# A nanobody against a DUF4258 domain-containing protein

The surface this nanobody covers on its target, a DUF4258 domain-containing protein, has two main parts. One is the end of a helix and the loop after it, presenting a glutamate, a histidine and a phenylalanine. The other is a strand bearing valines, with several arginines close by.

Target sequence: MRFTKHAEDKLKLLKEHGFNIPENFVEEVVRSPDFITYEKYGRKAAYRRLDDRLALRVIYEEVGNEIVVVTVMVVRRARYEKNSVR

Starting nanobody: EVQLQASGGGLVQAGGSLRLSCAASRSIFDFLSMGWYRQAPGKQRELVASITDRGGTNYPDSVKGRFAISRDNAENTVYLQMNSLKPEDTAVYYCNTLASGGGLFWGQGTQVTVSS

In silico complex, binder last:
């Protein structure tokens, strides 16, 4: 599993904003998410609850047998859990 | 759509103070966190201050004790109080935010110039 430059830059910016998200944790989320949504261009979004208000959202692609993390963001759970099917 | 507008920059003497403001568009009043960054000519953009919706703040050593970030949740506005300004603080200052929809959005910059 590898990270794009953009994903690495996002992790740095998240840390600067007080959200320390290690790459190992991002990898764990992709392997064992709370749920997945399907995105444009064959991408997927893996979600992991962080606390009672927030979740991590990881956008990734599957290129052959490799997973590529495209970007990462923190989201409010209420926005995504209401509109998601488990 | 997120729009951020930084303002309050200008020319100030060394040792002086400025207060910057960053106002968000009406559609993004519940930011998860907000940050101030600066970029001097020929240098990379760097963090100056950040604040979470729970009030946690972060500052690099270069500005700690001189700069203070604050957030007005009712106005969706973040402020940067800059005290004891030095010529090396001269830069374009930008704000950004983590929106509740998961986006990381950047504002237009405001120039701060500190003369000796």
């Amino acid at each position: 599993m590898r990270f794009t430059k953009h994903a690495e830059d996002k992790l740095k910016l998240l840390k600067e904003h007080g959200f320390n998200i290690p790459e190992n944790f991002v990898e764990e989320v992709v392997r064992s998410p709370d749920f997945i949504t399907y995105e444009k261009y064959g991408r997927k979004a893996a979600y992991r609850r962080l606390d009672d208000r927030l979740a991590l959202r990881v956008i990734y692609e599957e290129v052959g047998n490799e997973i590529v993390v495209v970007t990462v963001m923190v989201v409010r759970r209420a926005r995504y859990e209401k509109n998601s099917v488990r | 759509e997120v729009q951020l507008q930084a303002s309050g920059g200008g020319l100030v003497q060394a040792g002086g103070s400025l207060r910057l403001s960053c106002a968000a568009s009406r559609s993004i009043f519940d930011f998860l966190s907000m940050g101030w960054y600066r970029q001097a000519p020929g240098k990379q953009r760097e963090l100056v201050a950040s604040i979470t919706d729970r009030g946690g703040t972060n500052y690099p050593d270069s500005v700690k004790g001189r700069f203070a970030i604050s957030r007005d949740n009712a106005e969706n506005t973040v402020y940067l109080q800059m005290n004891s300004l030095k010529p090396e603080d001269t830069a374009v200052y930008y704000c950004n935010t983590l929106a509740s929809g998961g986006g990381l959005f950047w504002g237009q910059g405001t120039q701060v110039t500190v003369s000796s």

All structures and binding outcomes here come from computational prediction, not measurement. Numbering runs sequentially along each chain, without an antibody numbering scheme. Mutations are always in the binder, and each variant is compared with its parent, the best design up to that point.

## The loops around the target's histidine

The first variant, serine 33 to phenylalanine with threonine 97 to isoleucine, gives a large loss in predicted affinity. In the parent, Ser33 of CDR1 lies against the target's His17 and hydrogen-bonds to it, while Thr97 of CDR3 has no lasting contact. The variant cannot be placed reliably on the target. A phenyl ring cannot make serine's bond and may crowd the histidine, though the isoleucine could also contribute.

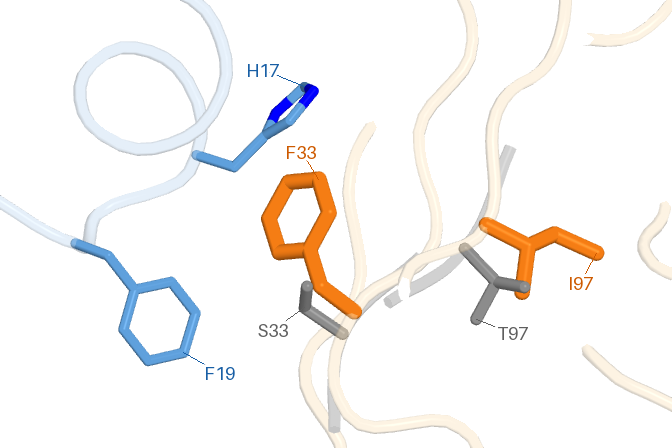
Serine 33 to phenylalanine and threonine 97 to isoleucine near target His17 and Phe19, with old side chains gray, new ones orange and target residues blue. Dashes in these pictures mark polar contacts in a single prediction; the description keeps to bonds found in a majority of the models.

Against the parent, phenylalanine 29 to aspartate with threonine 52 to arginine is predicted to make a better binder. In CDR2, Thr52 only grazes the target's His17, whereas the longer arginine lies along target Gly18 and Phe19 and hydrogen-bonds to the Gly18 backbone. That reach plausibly outweighs its closeness to the target's like-charged Arg53. Asp29 brushes target Arg76, where phenylalanine had no stable contact. Both mutations are carried forward.

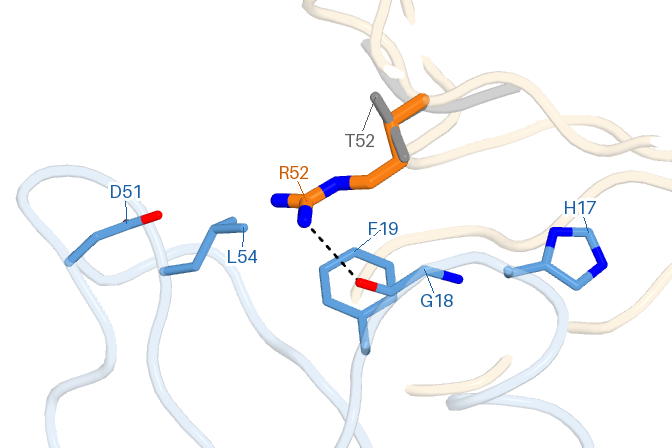
Threonine 52 to arginine, with target His17, Gly18, Phe19, Asp51 and Leu54.

Serine 33 to alanine with asparagine 96 to proline renders the binder less sticky in the prediction. Both original side chains hydrogen-bond to the target's His17. Alanine keeps only the packing, and proline loses contact. Binder Tyr37 and Leu104 now touch the histidine, but nonpolar contact seems a poor substitute for polar partners. Proline may also strain the backbone.

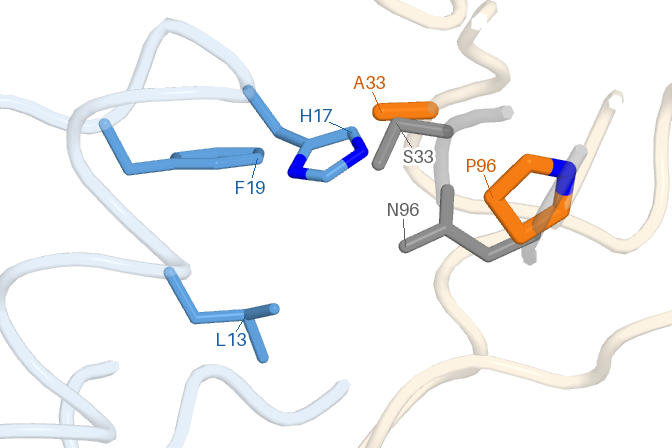
Serine 33 to alanine and asparagine 96 to proline, with target Leu13, His17 and Phe19.

With phenylalanine 31 to glutamate and glycine 35 to isoleucine, the binder is expected to end up binding far worse. Phe31 only skims the target's Arg76, and Gly35 its His17, yet no dependable complex emerges. Such faint contacts do not explain the loss; isoleucine may lack room, or Phe31 may support the shape of CDR1.

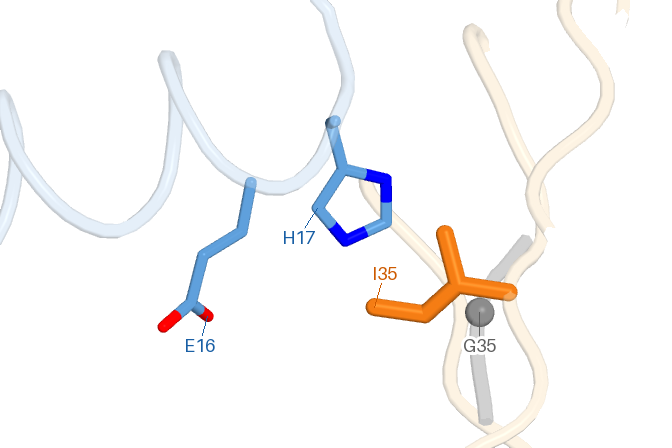
Glycine 35 to isoleucine, with target Glu16 and His17.

Serine 33 to asparagine with arginine 52 to threonine brings a steep drop in predicted affinity and leaves the binding position uncertain. The pair alters a hydrogen-bond partner of target His17 and removes the arginine's reach to target Gly18 and Phe19. The starting design binds in the model with Thr52, which casts suspicion on the bulkier asparagine.

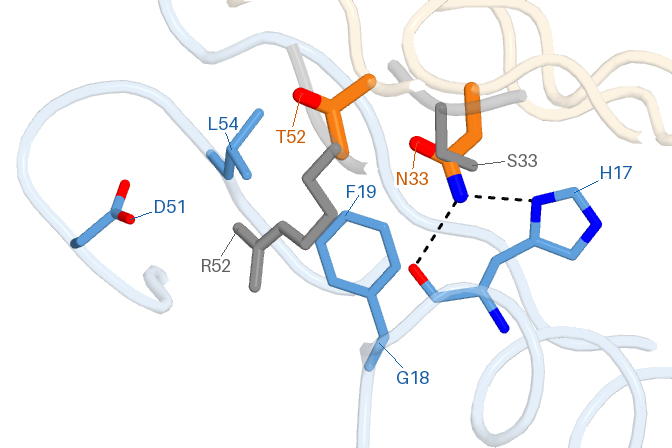
Arginine 52 to threonine and serine 33 to asparagine, with target His17, Gly18, Phe19, Asp51 and Leu54.

## CDR3 and the edges of the helix site

Methionine 34 to valine with glycine 102 to serine is predicted to leave a poorer binder than the parent. Either residue at 34 only grazes the target's His17. In CDR3, Gly102 lightly meets target Lys10, Met73 and Val74, while serine holds no contact, and binder Ser50 no longer rests against the histidine. Glycine's flexibility may help the loop settle, or valine may disturb the binder's core.

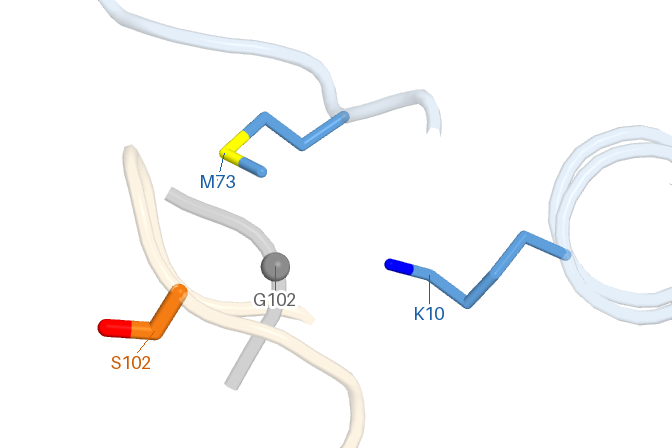
Glycine 102 to serine, with target Lys10 and Met73.

Serine 33 to asparagine, now with glycine 101 to phenylalanine, makes the modelled binder far less sticky, and no convincing complex forms. In the parent, Gly101 makes a backbone-to-backbone hydrogen bond with the target's Val74. So close an approach may not admit a ring, but Asn33 beside target His17 is again a suspect.

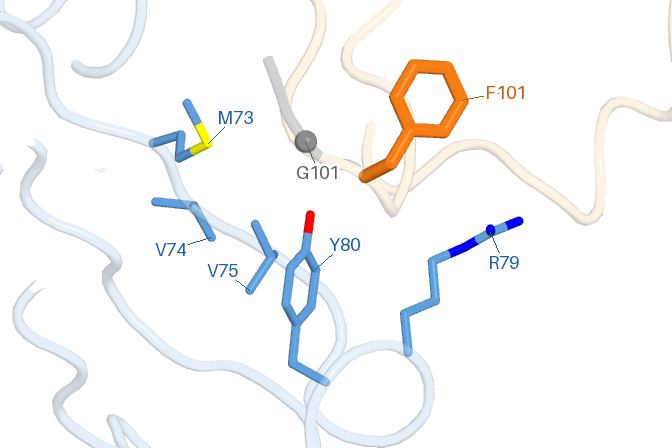
Glycine 101 to phenylalanine, with target Met73, Val74, Val75, Arg79 and Tyr80.

As for aspartate 29 to tyrosine with asparagine 58 to histidine, the binder is predicted to bind worse. Position 29 stays at the fringe of target Arg76. In CDR2, Asn58 hydrogen-bonds to the backbone of target Glu16; histidine instead leans against target Gly18, which binder Arg52 ceases to cover. Trading a hydrogen bond for a contact that a neighbor already supplied looks unprofitable.

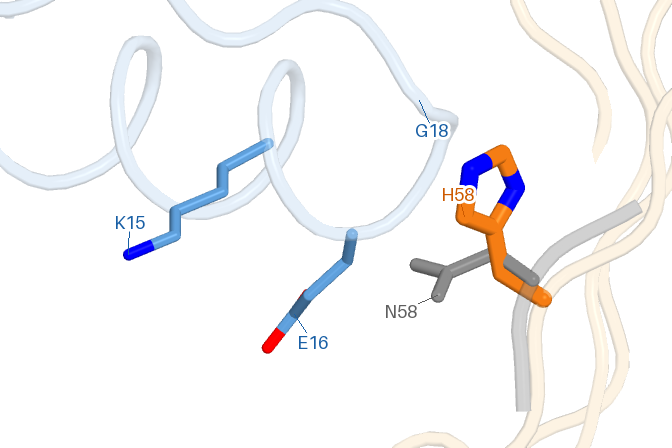
Asparagine 58 to histidine, with target Lys15, Glu16 and Gly18.

Serine 33 to aspartate with leucine 98 to valine causes a large loss of predicted affinity, with no trustworthy placement on the target. Aspartate would put a charge where serine fits against target His17, and valine may be too short to reach target Phe19 as Leu98 does. The two effects cannot be separated.

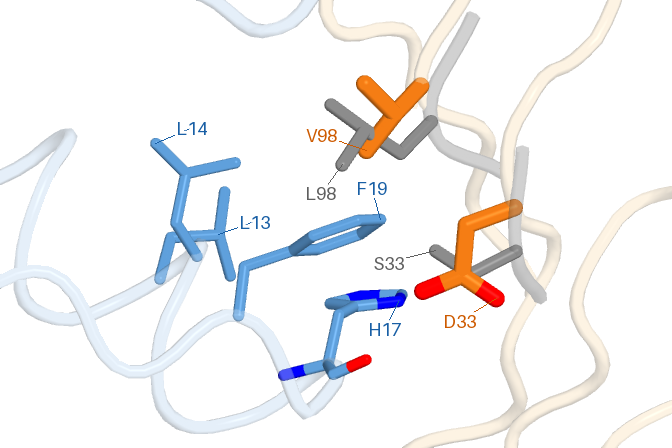
Leucine 98 to valine and serine 33 to aspartate, with target Leu13, Leu14, His17 and Phe19.

## CDR2 and the flank of the target helix

Relative to the parent, serine 50 to tyrosine with arginine 54 to serine is predicted to give a better binder. Tyrosine gives up serine's hydrogen bond to the target's Glu16 backbone and lies across Glu16 and His17. Binder Arg54 sits against target Arg53, positive beside positive, so withdrawing it probably relieves repulsion. Binder Asp30 also gains a salt bridge to target Arg79. This variant becomes the parent.

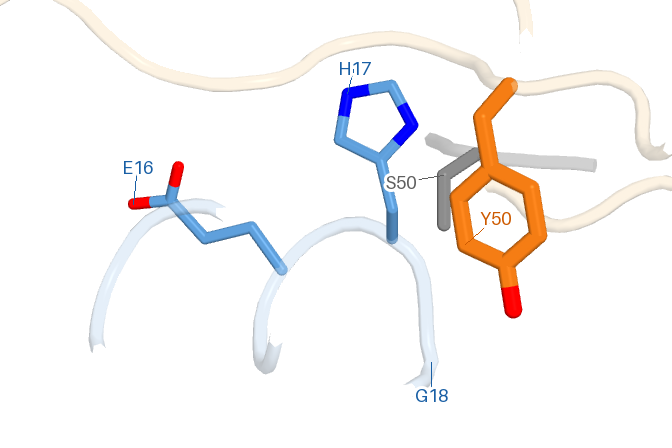
Serine 50 to tyrosine, with target Glu16, His17 and Gly18.

Aspartate 53 to serine with glycine 102 to serine renders the binder much less sticky by prediction, with no reliable arrangement of the complex. Binder Asp53 forms salt bridges to target Arg53 and Arg76, which neutral serine cannot replace. The Gly102 backbone here bonds to target Lys10. Ser102 accompanied a milder loss on an earlier parent, so the missing charge is the likelier cause.

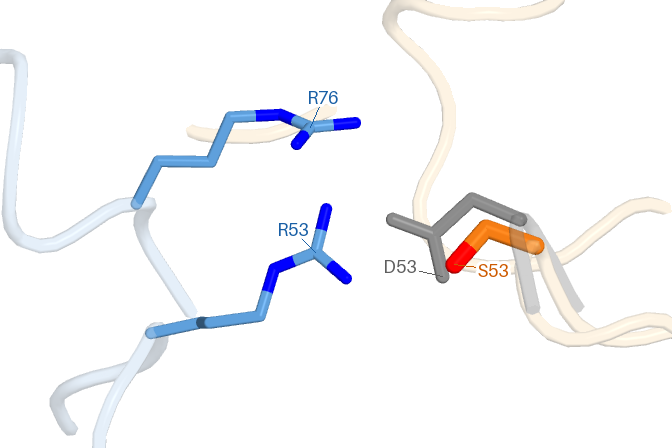
Aspartate 53 to serine, with target Arg53 and Arg76.

With tyrosine 50 to aspartate and leucine 104 to phenylalanine, the binder ends up binding far worse in the model, and its position is unresolved. Aspartate would replace the ring against target Glu16 and His17 with a charge likely to repel the glutamate. Phenylalanine may also be too bulky where Leu104 of CDR3 meets target Lys10 and Leu13.

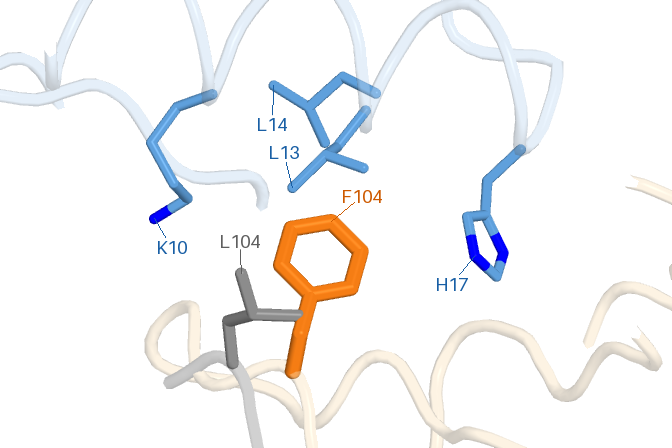
Leucine 104 to phenylalanine, with target Lys10, Leu13, Leu14 and His17.

Aspartate 29 to threonine with aspartate 53 to leucine produces a large fall in predicted affinity, again without a credible complex. In the parent, Asp29 bonds to target Arg76 through its backbone, which threonine could in principle retain. Leucine cannot reproduce the salt bridges to target Arg53 and Arg76. Removing both acids probably leaves this basic patch poorly compensated.

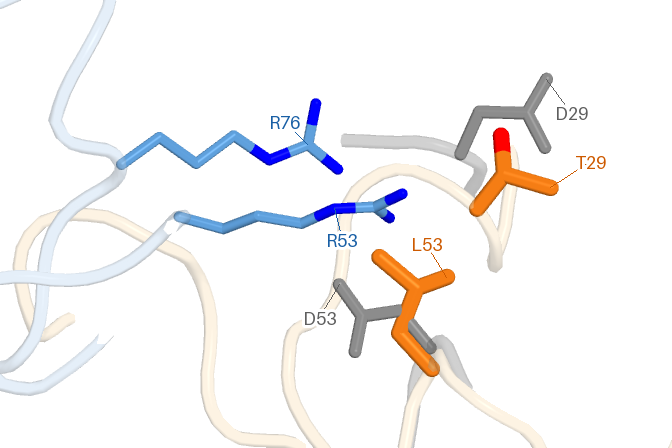
Aspartate 53 to leucine and aspartate 29 to threonine, with target Arg53 and Arg76.

Against the parent, tyrosine 50 to serine with leucine 104 to glutamate is predicted to yield a better binder. Serine restores the hydrogen bond to the target's Glu16 backbone and still touches His17. Glu104 keeps leucine's contact with target Leu13 but not with Lys10, although the lysine's nearby charge may suit it. Framework Tyr37 gains packing against target Leu13 and His17. Both mutations are kept, so the earlier gain evidently need not depend on Tyr50.

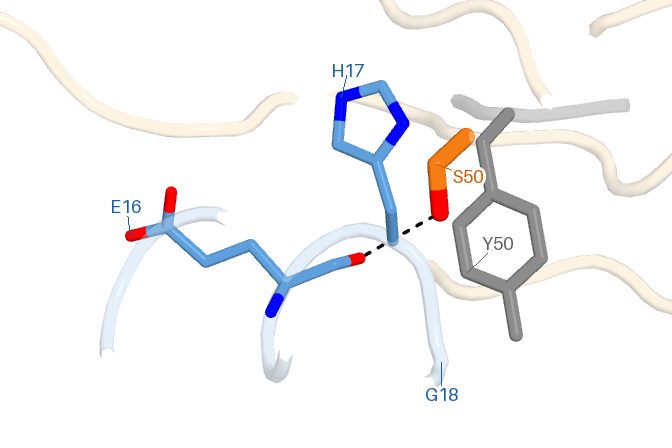
Tyrosine 50 to serine, with target Glu16, His17 and Gly18.

On this parent, serine 33 to asparagine with arginine 52 to threonine makes the binder far less sticky in the prediction. This time the contacts can be read. Asn33 bonds to the side chain and backbone of target His17 and touches Phe19. Thr52 loses the arginine's bond to the His17 backbone and its cover of Gly18 and Phe19, while binder Tyr37 and Ser50 slip off the histidine. Extra bonds at one position apparently cannot repay the losses around it.

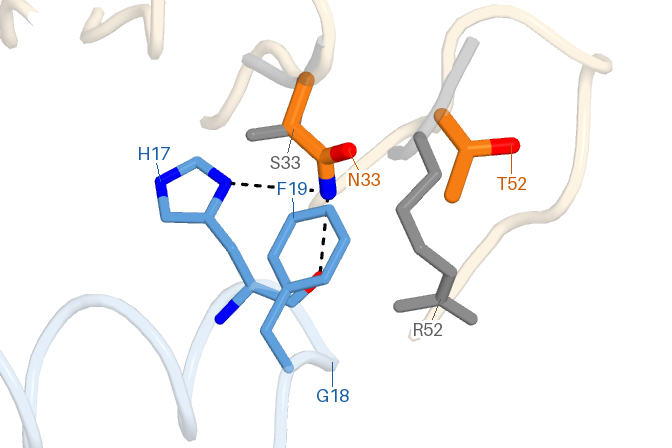
Serine 33 to asparagine and arginine 52 to threonine, with target His17, Gly18 and Phe19.

## CDR3 along the target strand

As for asparagine 58 to aspartate with serine 100 to isoleucine, the binder is expected to bind much worse. Ser100 pairs backbone to backbone with target Arg76, rests against it and hydrogen-bonds to target Arg79. Isoleucine touches target Val75 and Arg76 but makes neither bond. Asp58, lacking asparagine's side-chain donor, loses the bond to the target's Glu16 backbone. Either loss could matter.

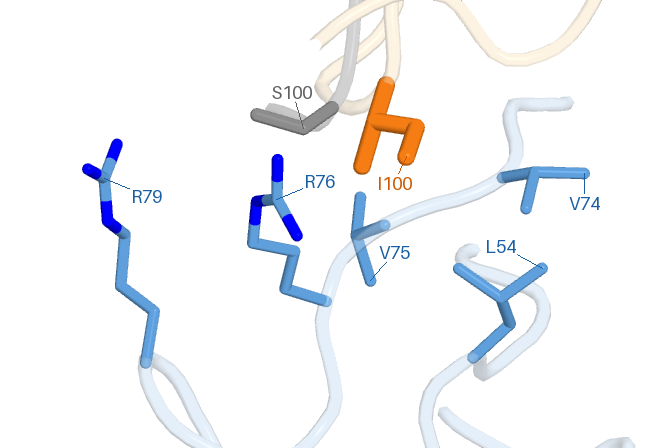
Serine 100 to isoleucine, with target Leu54, Val74, Val75, Arg76 and Arg79.

Serine 100 to asparagine with glutamate 104 to serine gives a large predicted loss of affinity. Asparagine still bonds to target Arg76 and Arg79, but the backbone-to-backbone pairing is gone. Ser104 scarcely reaches target Leu13, and binder Tyr37 loses its packing against target Leu13 and His17. The fit seems to loosen at both strand and helix.

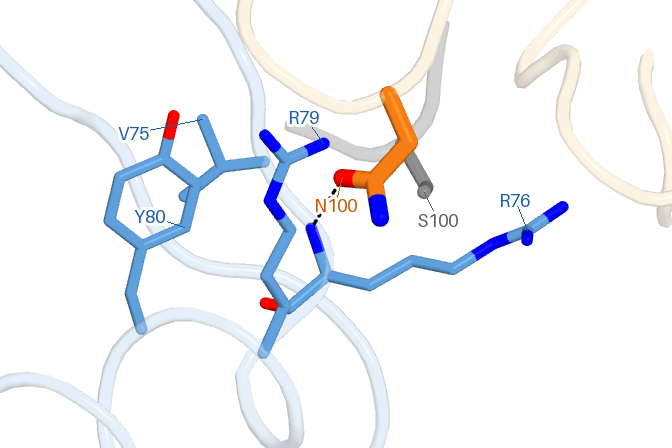
Serine 100 to asparagine, with target Val75, Arg76, Arg79 and Tyr80.

Aspartate 29 to tyrosine with serine 100 to glutamate is predicted to leave a far poorer binder than the parent. Glu100 gains a salt bridge to target Arg79, but binder residues 29 and 31 lose their backbone bonds to target Arg76, and binder Leu32 leaves target Val75. The new charge pair appears not to offset the weakened CDR1 contacts.

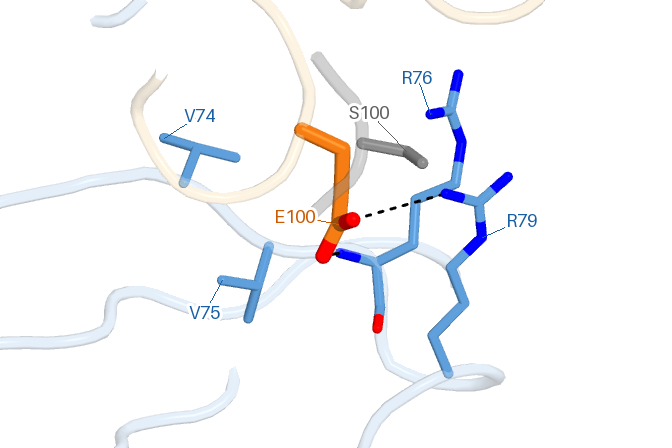
Serine 100 to glutamate, with target Val74, Val75, Arg76 and Arg79.

Serine 100 to aspartate with glycine 102 to leucine renders the modelled binder less sticky. Aspartate also forms a salt bridge with target Arg79, while leucine loses glycine's light contacts with target Lys10 and the strand. Binder Gly101 loses its bond to target Tyr80. As with every replacement of Ser100, the backbone pairing with target Arg76 and the contact of binder Leu32 with target Val75 disappear, suggesting that larger side chains shift the loops.

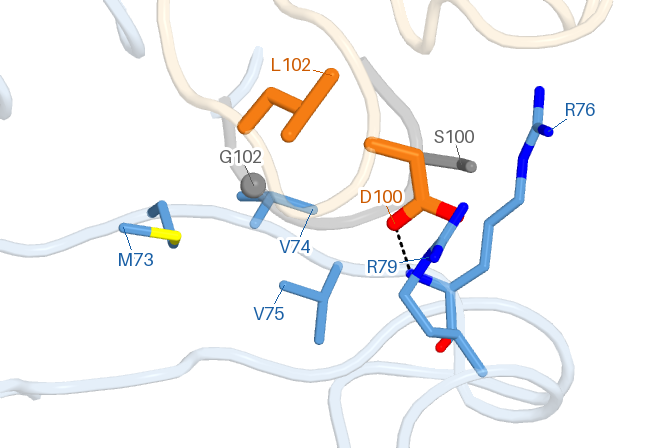
Serine 100 to aspartate and glycine 102 to leucine, with target Met73, Val74, Val75, Arg76 and Arg79.

## What the target asks of a binder

The best design overall carries phenylalanine 29 to aspartate, threonine 52 to arginine, arginine 54 to serine and leucine 104 to glutamate. Its interface is modelled with confidence, and it is predicted to bind far better than the starting nanobody.

Final nanobody: EVQLQASGGGLVQAGGSLRLSCAASRSIDDFLSMGWYRQAPGKQRELVASIRDSGGTNYPDSVKGRFAISRDNAENTVYLQMNSLKPEDTAVYYCNTLASGGGEFWGQGTQVTVSS

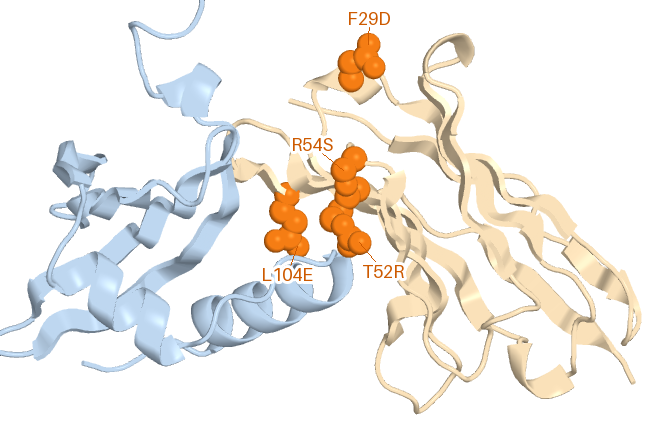
The final complex, with the target pale blue, the binder pale orange and side chains that differ from the start as orange spheres.

Because mutations come in pairs, preferences at single positions remain inferences. Around target Glu16 and His17, the predictions favor compact, neutral hydrogen-bonding side chains: the binder's Ser33, Ser50, Asn58 and Asn96, supported by Tyr37. Binder Arg52 and Leu98 supply the reach to target Phe19, and Glu104 is long enough to meet target Leu13.

At the target's Arg53 and Arg76, the predictions favor an acid at binder position 53 and a small neutral residue at 54, with Asp29 at the edge. Along the strand they favor hydrophobic Leu32 against the target's valines, and small Ser100, Gly101 and Gly102 to let the backbone approach.

They argue against bulk at binder positions 33, 35 and 100 to 102, acids close to target Glu16 and His17, and a positive side chain at 54. An added salt bridge or hydrogen bond is unlikely to help if it costs the fit of the residues around it.